# Mutating a minibinder against acetolactate synthase

An arginine stands out on a strand of the target, acetolactate synthase from Pseudomonas, offering a partner a positive charge, a long side chain to lean on and a backbone to pair with. The same strand carries glutamates, and beside it lies a helix with exposed leucines.

Target sequence: MRYLIRAEIDADILCRLLNQFALQGHVPAEVESSRREDWLDIALRVNTLPRYRAEVIAQRMRGMVSVCSVDLHVQGAETVLSAT

Starting binder, 63 residues: PPYGPNDVVVILTPLLEASGAEIPAAYEIVRDQSRRLIAAMEDEVLRRLLERLLEYVKRIAAQ

Backbone model:
């Protein structure tokens, strides 16, 4: 699974995002960040998190002050469990 | 995914795959990769993001 996040430029934003996973005992497998003109594009890859929990975390991120958008992309795993 | 001089890429897989006694060695791999990226950074915001990420990774590895 992969989170695609657009956020305001803030040096602390990655740590605040990663703390959402730390509460679940997880560390993302990859962290990618790119600066654009007026925002940051951040990609987090997570390997071992169930889709339901991943969606809860995505919703929490969407409520954070500096976060503009969060898209969660499932890489084909757990399709049966996602039949909600 | 496109990578340019303003991109920061850190791979944490060694930490995720490490067990108990292996965590210090996995942290050193991630730390060394992060330090090379910091030295190559042209964008101060991205450099500070990577430095903050390294502090976070160190804290996780210390547990």
């Amino acid at each position: 699974m992969r989170y695609l996040i657009r956020a305001e430029i803030d040096a602390d934003i990655l740590c605040r995002l990663l703390n959402q996973f730390a509460l679940q005992g997880h560390v993302p497998a990859e962290v990618e960040s790119s600066r654009r003109e007026d925002w940051l594009d951040i990609a987090l890859r997570v390997n071992t998190l169930p889709r339901y929990r991943a969606e809860v975390i995505a919703q929490r991120m969407r409520g954070m002050v500096s976060v503009c958008s969060v898209d969660l992309h499932v890489q084909g795993a757990e399709t049966v469990l996602s039949a909600t | 995914p496109p990578y340019g001089p303003n991109d920061v890429v850190v791979i944490l897989t060694p930490l995720l795959e490490a067990s108990g006694a292996e965590i210090p060695a996995a942290y050193e791999i991630v730390r060394d990769q992060s330090r090379r990226l910091i030295a190559a950074m042209e964008d101060e915001v991205l450099r500070r993001l990577l430095e903050r990420l390294l502090e976070y990774v160190k804290r996780i590895a210390a547990q």

The binder lays its own strand along target residues Ala29 to Arg35, while its third helix covers target Leu14 and Leu18. All structures and binding effects described here are computed predictions, not measurements. Each step mutates the best design so far.

1. Asp7→Thr changes a binder strand residue that hydrogen-bonds to target Ser34. The variant is predicted to be a greatly improved binder. Threonine keeps that bond and also rests against target Glu32, while contacts shift elsewhere. Its branched side chain suits a strand, and removing a negative charge beside Glu32 probably eases repulsion. Thr7 is carried forward.

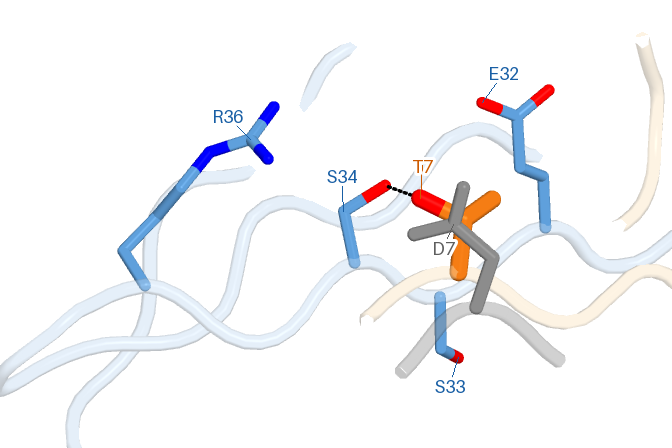
Asp7→Thr, with the old side chain in gray, the new one in orange, and target Glu32, Ser33 and Ser34 in blue. Dashes in these pictures mark polar contacts in a single prediction; the text goes by what most predictions agree on, which may be fewer bonds.

2. Val9→Tyr puts an aromatic ring on the binder strand, where valine touches target Glu32. Following this mutation, the binder is expected to bind more weakly. Tyrosine still meets Glu32 and adds a hydrogen bond to target Glu30, but binder Ile11 loses its contact with that glutamate. The ring may fit this stretch less comfortably than compact valine, which stays.

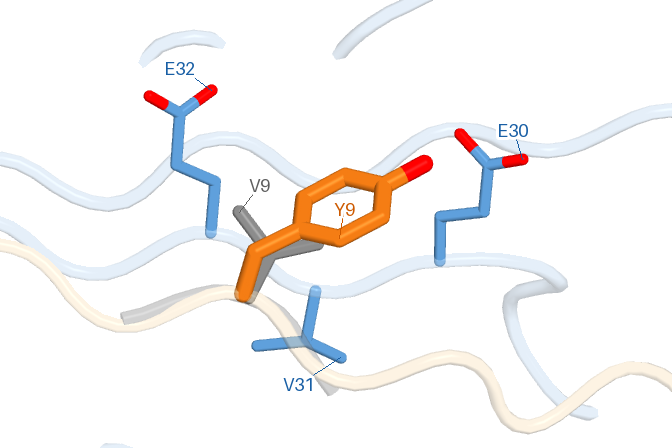
Val9→Tyr beside target Glu30, Val31 and Glu32.

3. Leu12→Met, Leu53→Tyr and Tyr56→Phe come together. Binder Leu12, in the loop after the strand, touches target Val27 and pairs its backbone with Ala29. On the third helix, Leu53 touches target Leu14, while Tyr56 meets Cys15 and Leu18 and hydrogen-bonds to the Asn19 backbone. The combination weakens predicted binding. Met12 adds contact with target Pro28 and Val31, Tyr53 adds Leu18, and Phe56 touches Asn19 without the hydrogen bond. Wider contact need not mean a better fit, though no single mutation can be blamed. None is kept.

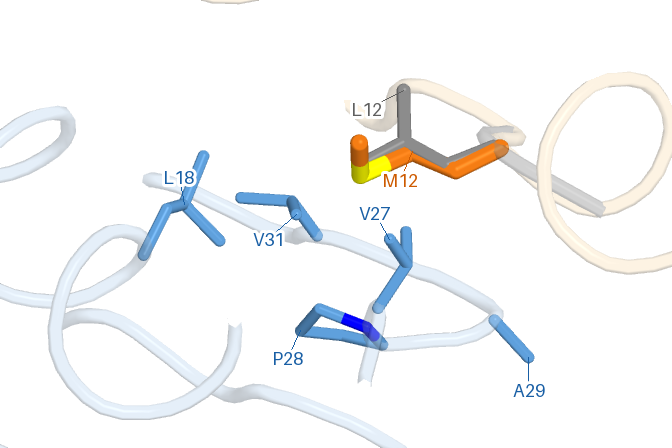
Leu12→Met among target Leu18, Val27, Pro28, Ala29 and Val31.

4. Val9→Trp replaces the binder valine lying against target Glu32 with the largest side chain. Its predicted affinity comes out behind that of the best design so far. Like tyrosine, tryptophan hydrogen-bonds to target Glu30 while binder Ile11 loses its contact there. The shared pattern suggests that bulk here costs more than the new bond returns, and Val9 remains.

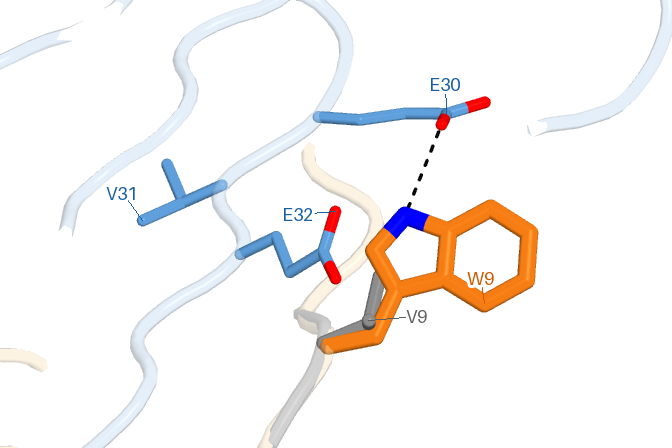
Val9→Trp beside target Glu30, Val31 and Glu32.

5. Leu16→Ala trims a residue in the binder's first helix that leans on target Ala29. With it, the binder is predicted to hold the target more tightly. Alanine touches target Val27 instead, and binder Thr13 gains a hydrogen bond to the Ala29 backbone. The smaller side chain may let the helix settle closer to the target. Ala16 is kept.

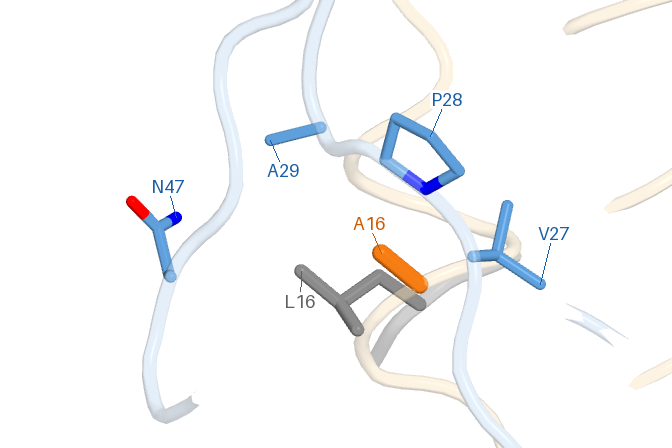
Leu16→Ala near target Val27, Pro28 and Ala29.

6. Thr7→Val removes the hydroxyl from a binder residue that touches target Glu32 and hydrogen-bonds to Ser34. The target is expected to find this variant an essentially unchanged partner. Valine contacts both residues without the hydrogen bond, which suggests that the gain in step 1 comes from branching, loss of charge, or both. Thr7 stays.

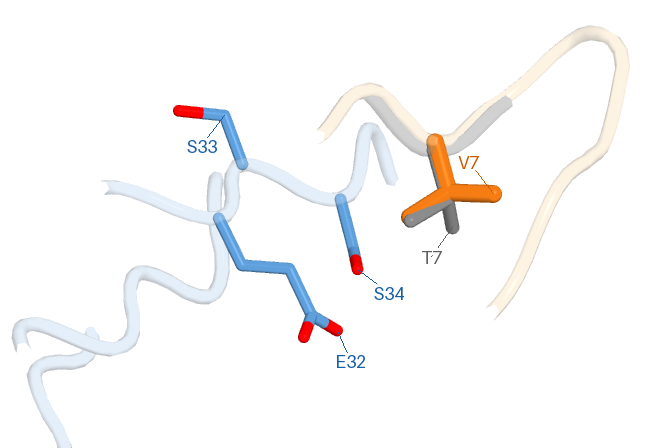
Thr7→Val facing target Glu32, Ser33 and Ser34.

7. Leu12→Ile reshapes the binder loop residue that now sits against target Val27 and Val31 and pairs with the Ala29 backbone. The variant is modelled as a severely compromised binder. The backbone bond survives, but both valine contacts disappear. Isoleucine is just as greasy as leucine but branches closer to the backbone, so shape seems to matter in this hydrophobic patch. Leu12 is retained.

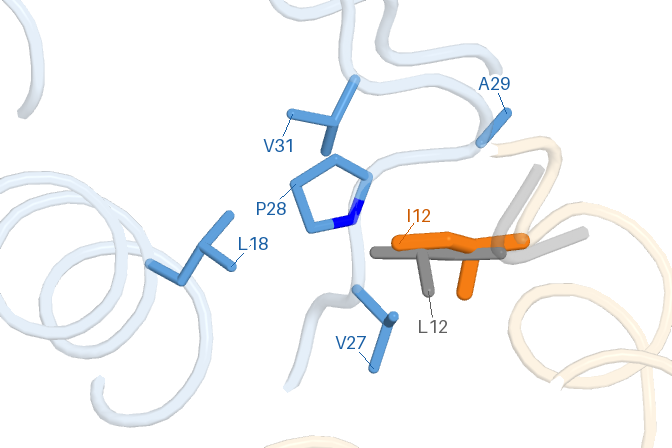
Leu12→Ile with target Leu18, Val27, Ala29 and Val31.

8. Leu12→Gln, Asp43→Glu and Tyr56→Phe alter separate parts of the binder. Leu12 touches target Val27 and Val31, loop residue Asp43 forms a salt bridge with target Arg35, and Tyr56 meets target Cys15, Leu18 and Asn19. Following these mutations, predicted binding is far weaker. The complex cannot be modelled reliably, so the new contacts are unknown. A polar glutamine in the hydrophobic patch is a plausible but unproven cause. The set is dropped.

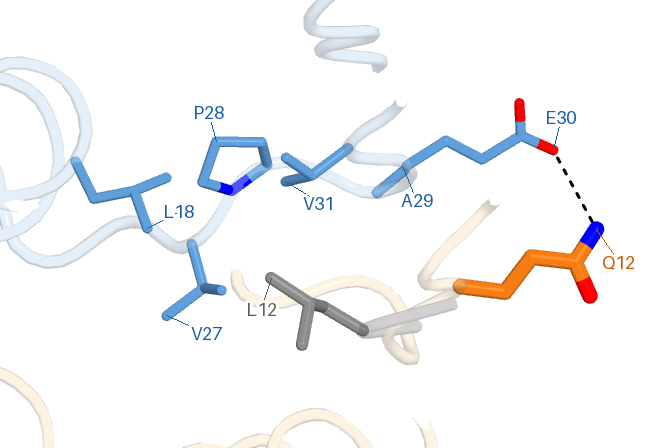
Leu12→Gln with target Leu18, Val27, Ala29 and Val31.

9. Ile11→Asn, Arg35→Glu and Leu49→Gln are made at once. Binder Ile11 touches target Glu30, the binder's own Arg35 in its second helix has no lasting contact, and Leu49 in its third helix meets target Ala11, Leu14 and Leu40. The set leaves predicted binding about the same. Asn11 only grazes target Ala29, while Gln49 trades the Leu40 contact for a hydrogen bond to target Ser33. Gains and losses may cancel, and the set is not adopted.

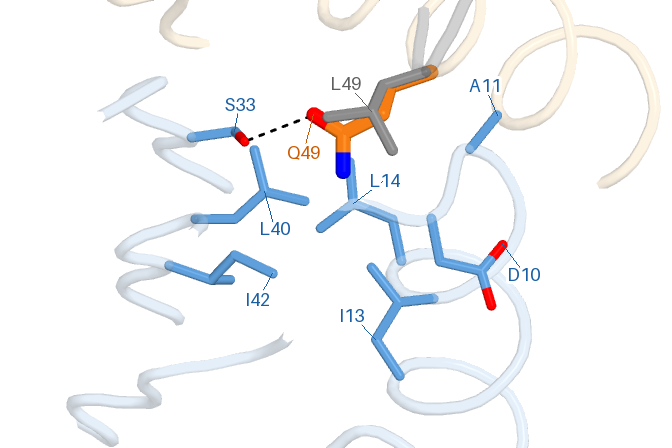
Leu49→Gln among target Ala11, Leu14, Ser33 and Leu40.

10. Arg52→Tyr replaces a residue in the binder's third helix that touches target Ala11 and forms a salt bridge with Asp12. Computed affinity falls far behind the best design so far. Tyrosine lies against target Ala11, Asp12 and Cys15, but the salt bridge is gone. A neutral ring is probably a poor substitute for positive charge next to the aspartate. Arg52 stays.

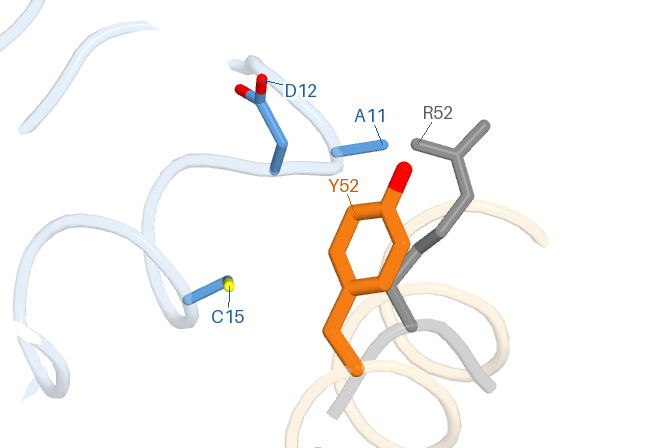
Arg52→Tyr opposite target Ala11, Asp12 and Cys15.

11. Val8→Met, Leu49→Val and Arg52→Lys span the binder's strand and third helix. Val8 pairs with the backbone of target Ser33, Leu49 touches target Ala11, Leu14 and Leu40, and Arg52 bridges to target Asp12. With these mutations, the binder is expected to bind much as before. Met8 adds packing against Ser33, Val49 no longer reaches Leu40, and Lys52 lacks the salt bridge. Keeping a positive charge near Asp12 may be enough, although the other mutations could mask a loss. None is carried forward.

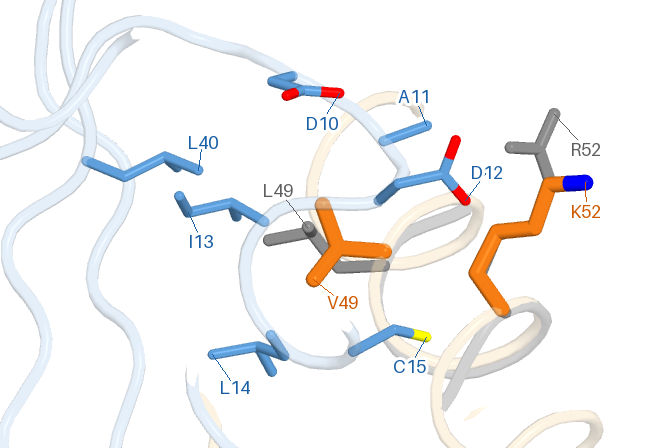
Leu49→Val and Arg52→Lys with target Ala11, Asp12, Leu14 and Leu40.

12. Tyr56→Glu puts an acid where the binder's ring covers target Cys15 and Leu18 and hydrogen-bonds to Asn19. The target is predicted to find this an about equally good partner. Glutamate retains only the Cys15 contact, so the ring's other interactions apparently contribute little overall. Tyr56 remains.

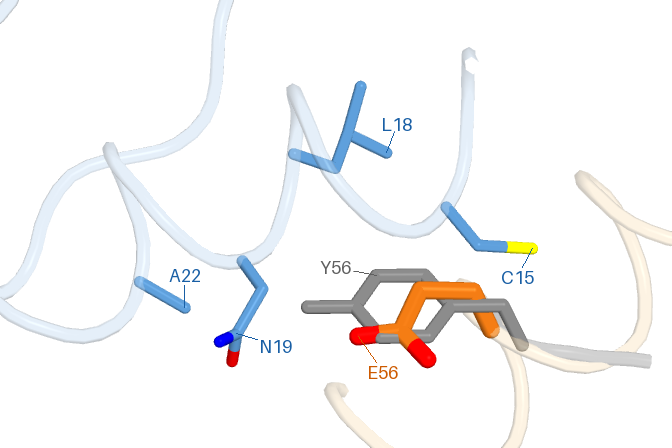
Tyr56→Glu beside target Cys15, Leu18 and Asn19.

13. Ile11→Asn, Ser34→Ile and Ile60→Met are combined. Binder Ile11 touches target Glu30, while binder Ser34 and Ile60, in the second and third helices, have no persistent contact with the target. The variant is predicted to be an improved binder. Asn11 just brushes target Ala29, and neither Ile34 nor Met60 settles against the target. Elsewhere, binder Val9 gains contact with target Glu30 and binder Leu12 with target Leu18, while Tyr56 loses its hydrogen bond. The contacts do not clearly explain the gain, and no single mutation can take the credit. All three are kept.

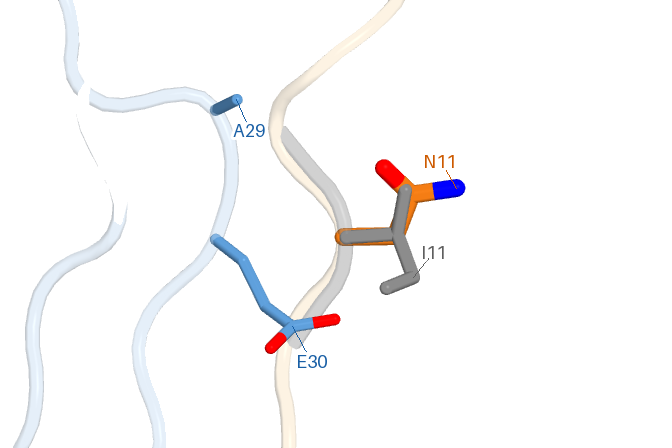
Ile11→Asn near target Ala29 and Glu30.

14. Val9→Tyr, Leu12→Pro and Thr13→Ala change the binder strand and the residues just after it. Val9 touches target Glu30 and Glu32, Leu12 nestles against target Leu18, Val27 and Val31, and both Leu12 and Thr13 hydrogen-bond to target Ala29. Following these mutations, modelled binding is far weaker. The bonds to Ala29 vanish, Pro12 misses Leu18 and Val27, and Tyr9 loses Glu32. Proline has no backbone NH to donate and could disrupt the pairing, though its effect is not isolated. The set is discarded.

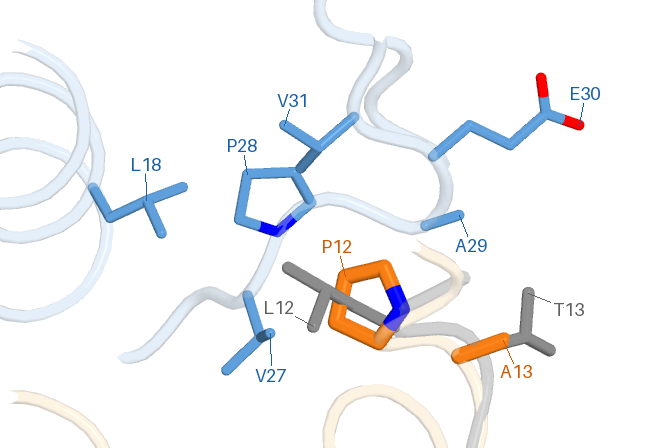
Leu12→Pro and Thr13→Ala with target Leu18, Val27, Ala29, Glu30 and Val31.

15. Val8→Lys, Arg48→Met and Arg52→His redistribute the binder's charge. Val8 pairs with target Ser33, both helical arginines touch target Ala11, and Arg52 bridges to target Asp12. The combination greatly weakens predicted binding. The Ser33 and Ala11 contacts persist, but His52 offers Asp12 a hydrogen bond in place of the salt bridge. Histidine is mostly neutral, so this fits a preference for positive charge there, although the other mutations may contribute. None is kept.

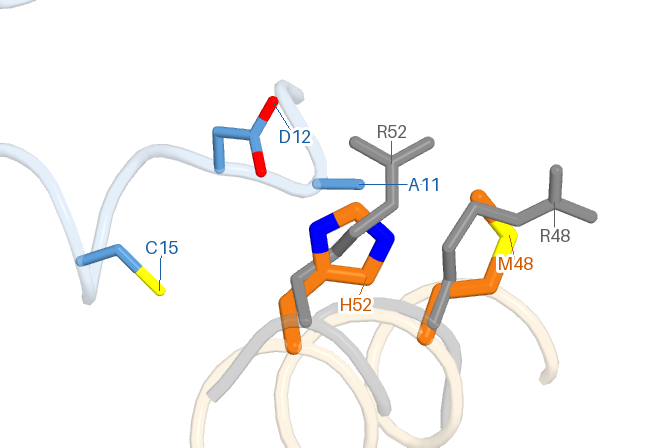
Arg52→His and Arg48→Met facing target Ala11, Asp12 and Cys15.

16. Tyr56→Phe, now alone, removes the hydroxyl from the binder ring resting on target Cys15 and Leu18. Predicted affinity comes out about even with the best design so far. Phenylalanine keeps both contacts and also touches target Asn19. The hydroxyl seems dispensable, which points toward the other mutations as the source of the losses in steps 3 and 8. Tyr56 stays.

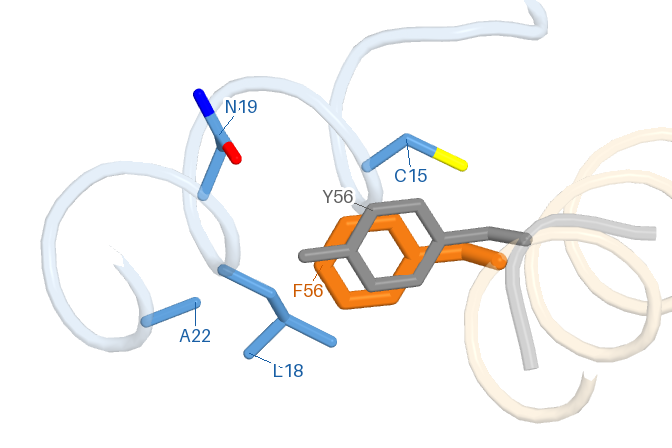
Tyr56→Phe beside target Cys15, Leu18 and Asn19.

17. Asn6→Thr changes the binder loop residue whose backbone hydrogen-bonds to that of target Arg35. With it, the binder is expected to hold the target about as well as before. Threonine makes the same bond, which plausibly depends little on the side chain. Asn6 is retained.

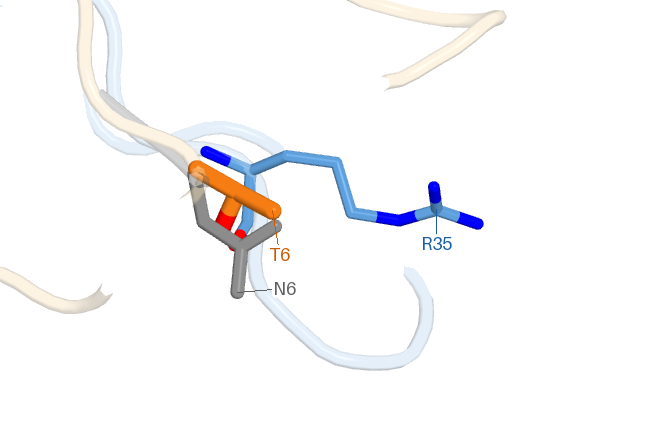
Asn6→Thr next to target Arg35.

The best design overall comes from step 13. It carries Asp7→Thr, Ile11→Asn, Leu16→Ala, Ser34→Ile and Ile60→Met, has a confidently modelled interface, and is predicted to bind far better than the start.

Final sequence: PPYGPNTVVVNLTPLAEASGAEIPAAYEIVRDQIRRLIAAMEDEVLRRLLERLLEYVKRMAAQ

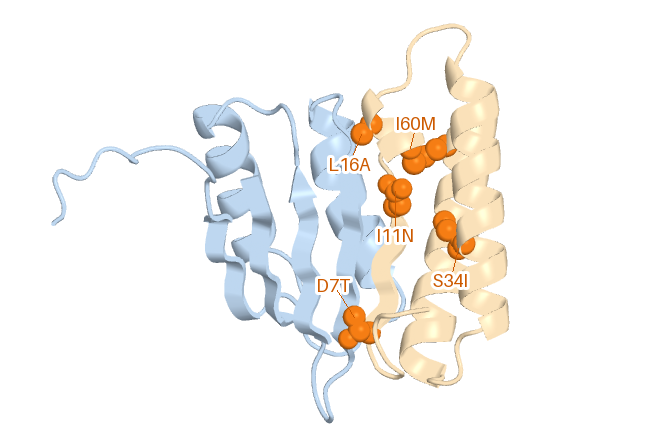
The final complex, with the target in pale blue, the binder in pale orange and the side chains that differ from the start as orange spheres.

The predictions favor a binder whose backbone pairs with the target strand, from binder Asn6 at target Arg35 to binder Leu12 and Thr13 at target Ala29. Along this stretch of the binder they prefer an uncharged, branched threonine or valine at position 7, a compact valine at 9, leucine at 12 against target Leu18, Val27 and Val31, and a small alanine at 16.

On the third helix they favor a positive charge at binder position 52, near target Asp12. Binder Asp43, Val45 and Leu46 surround target Arg35, though none is tested alone, and binder positions 49 and 56 appear more forgiving. The predictions argue against an acid at binder position 7, large aromatics at 9, replacing leucine at 12 even with its isomer, and removing the charge at 52.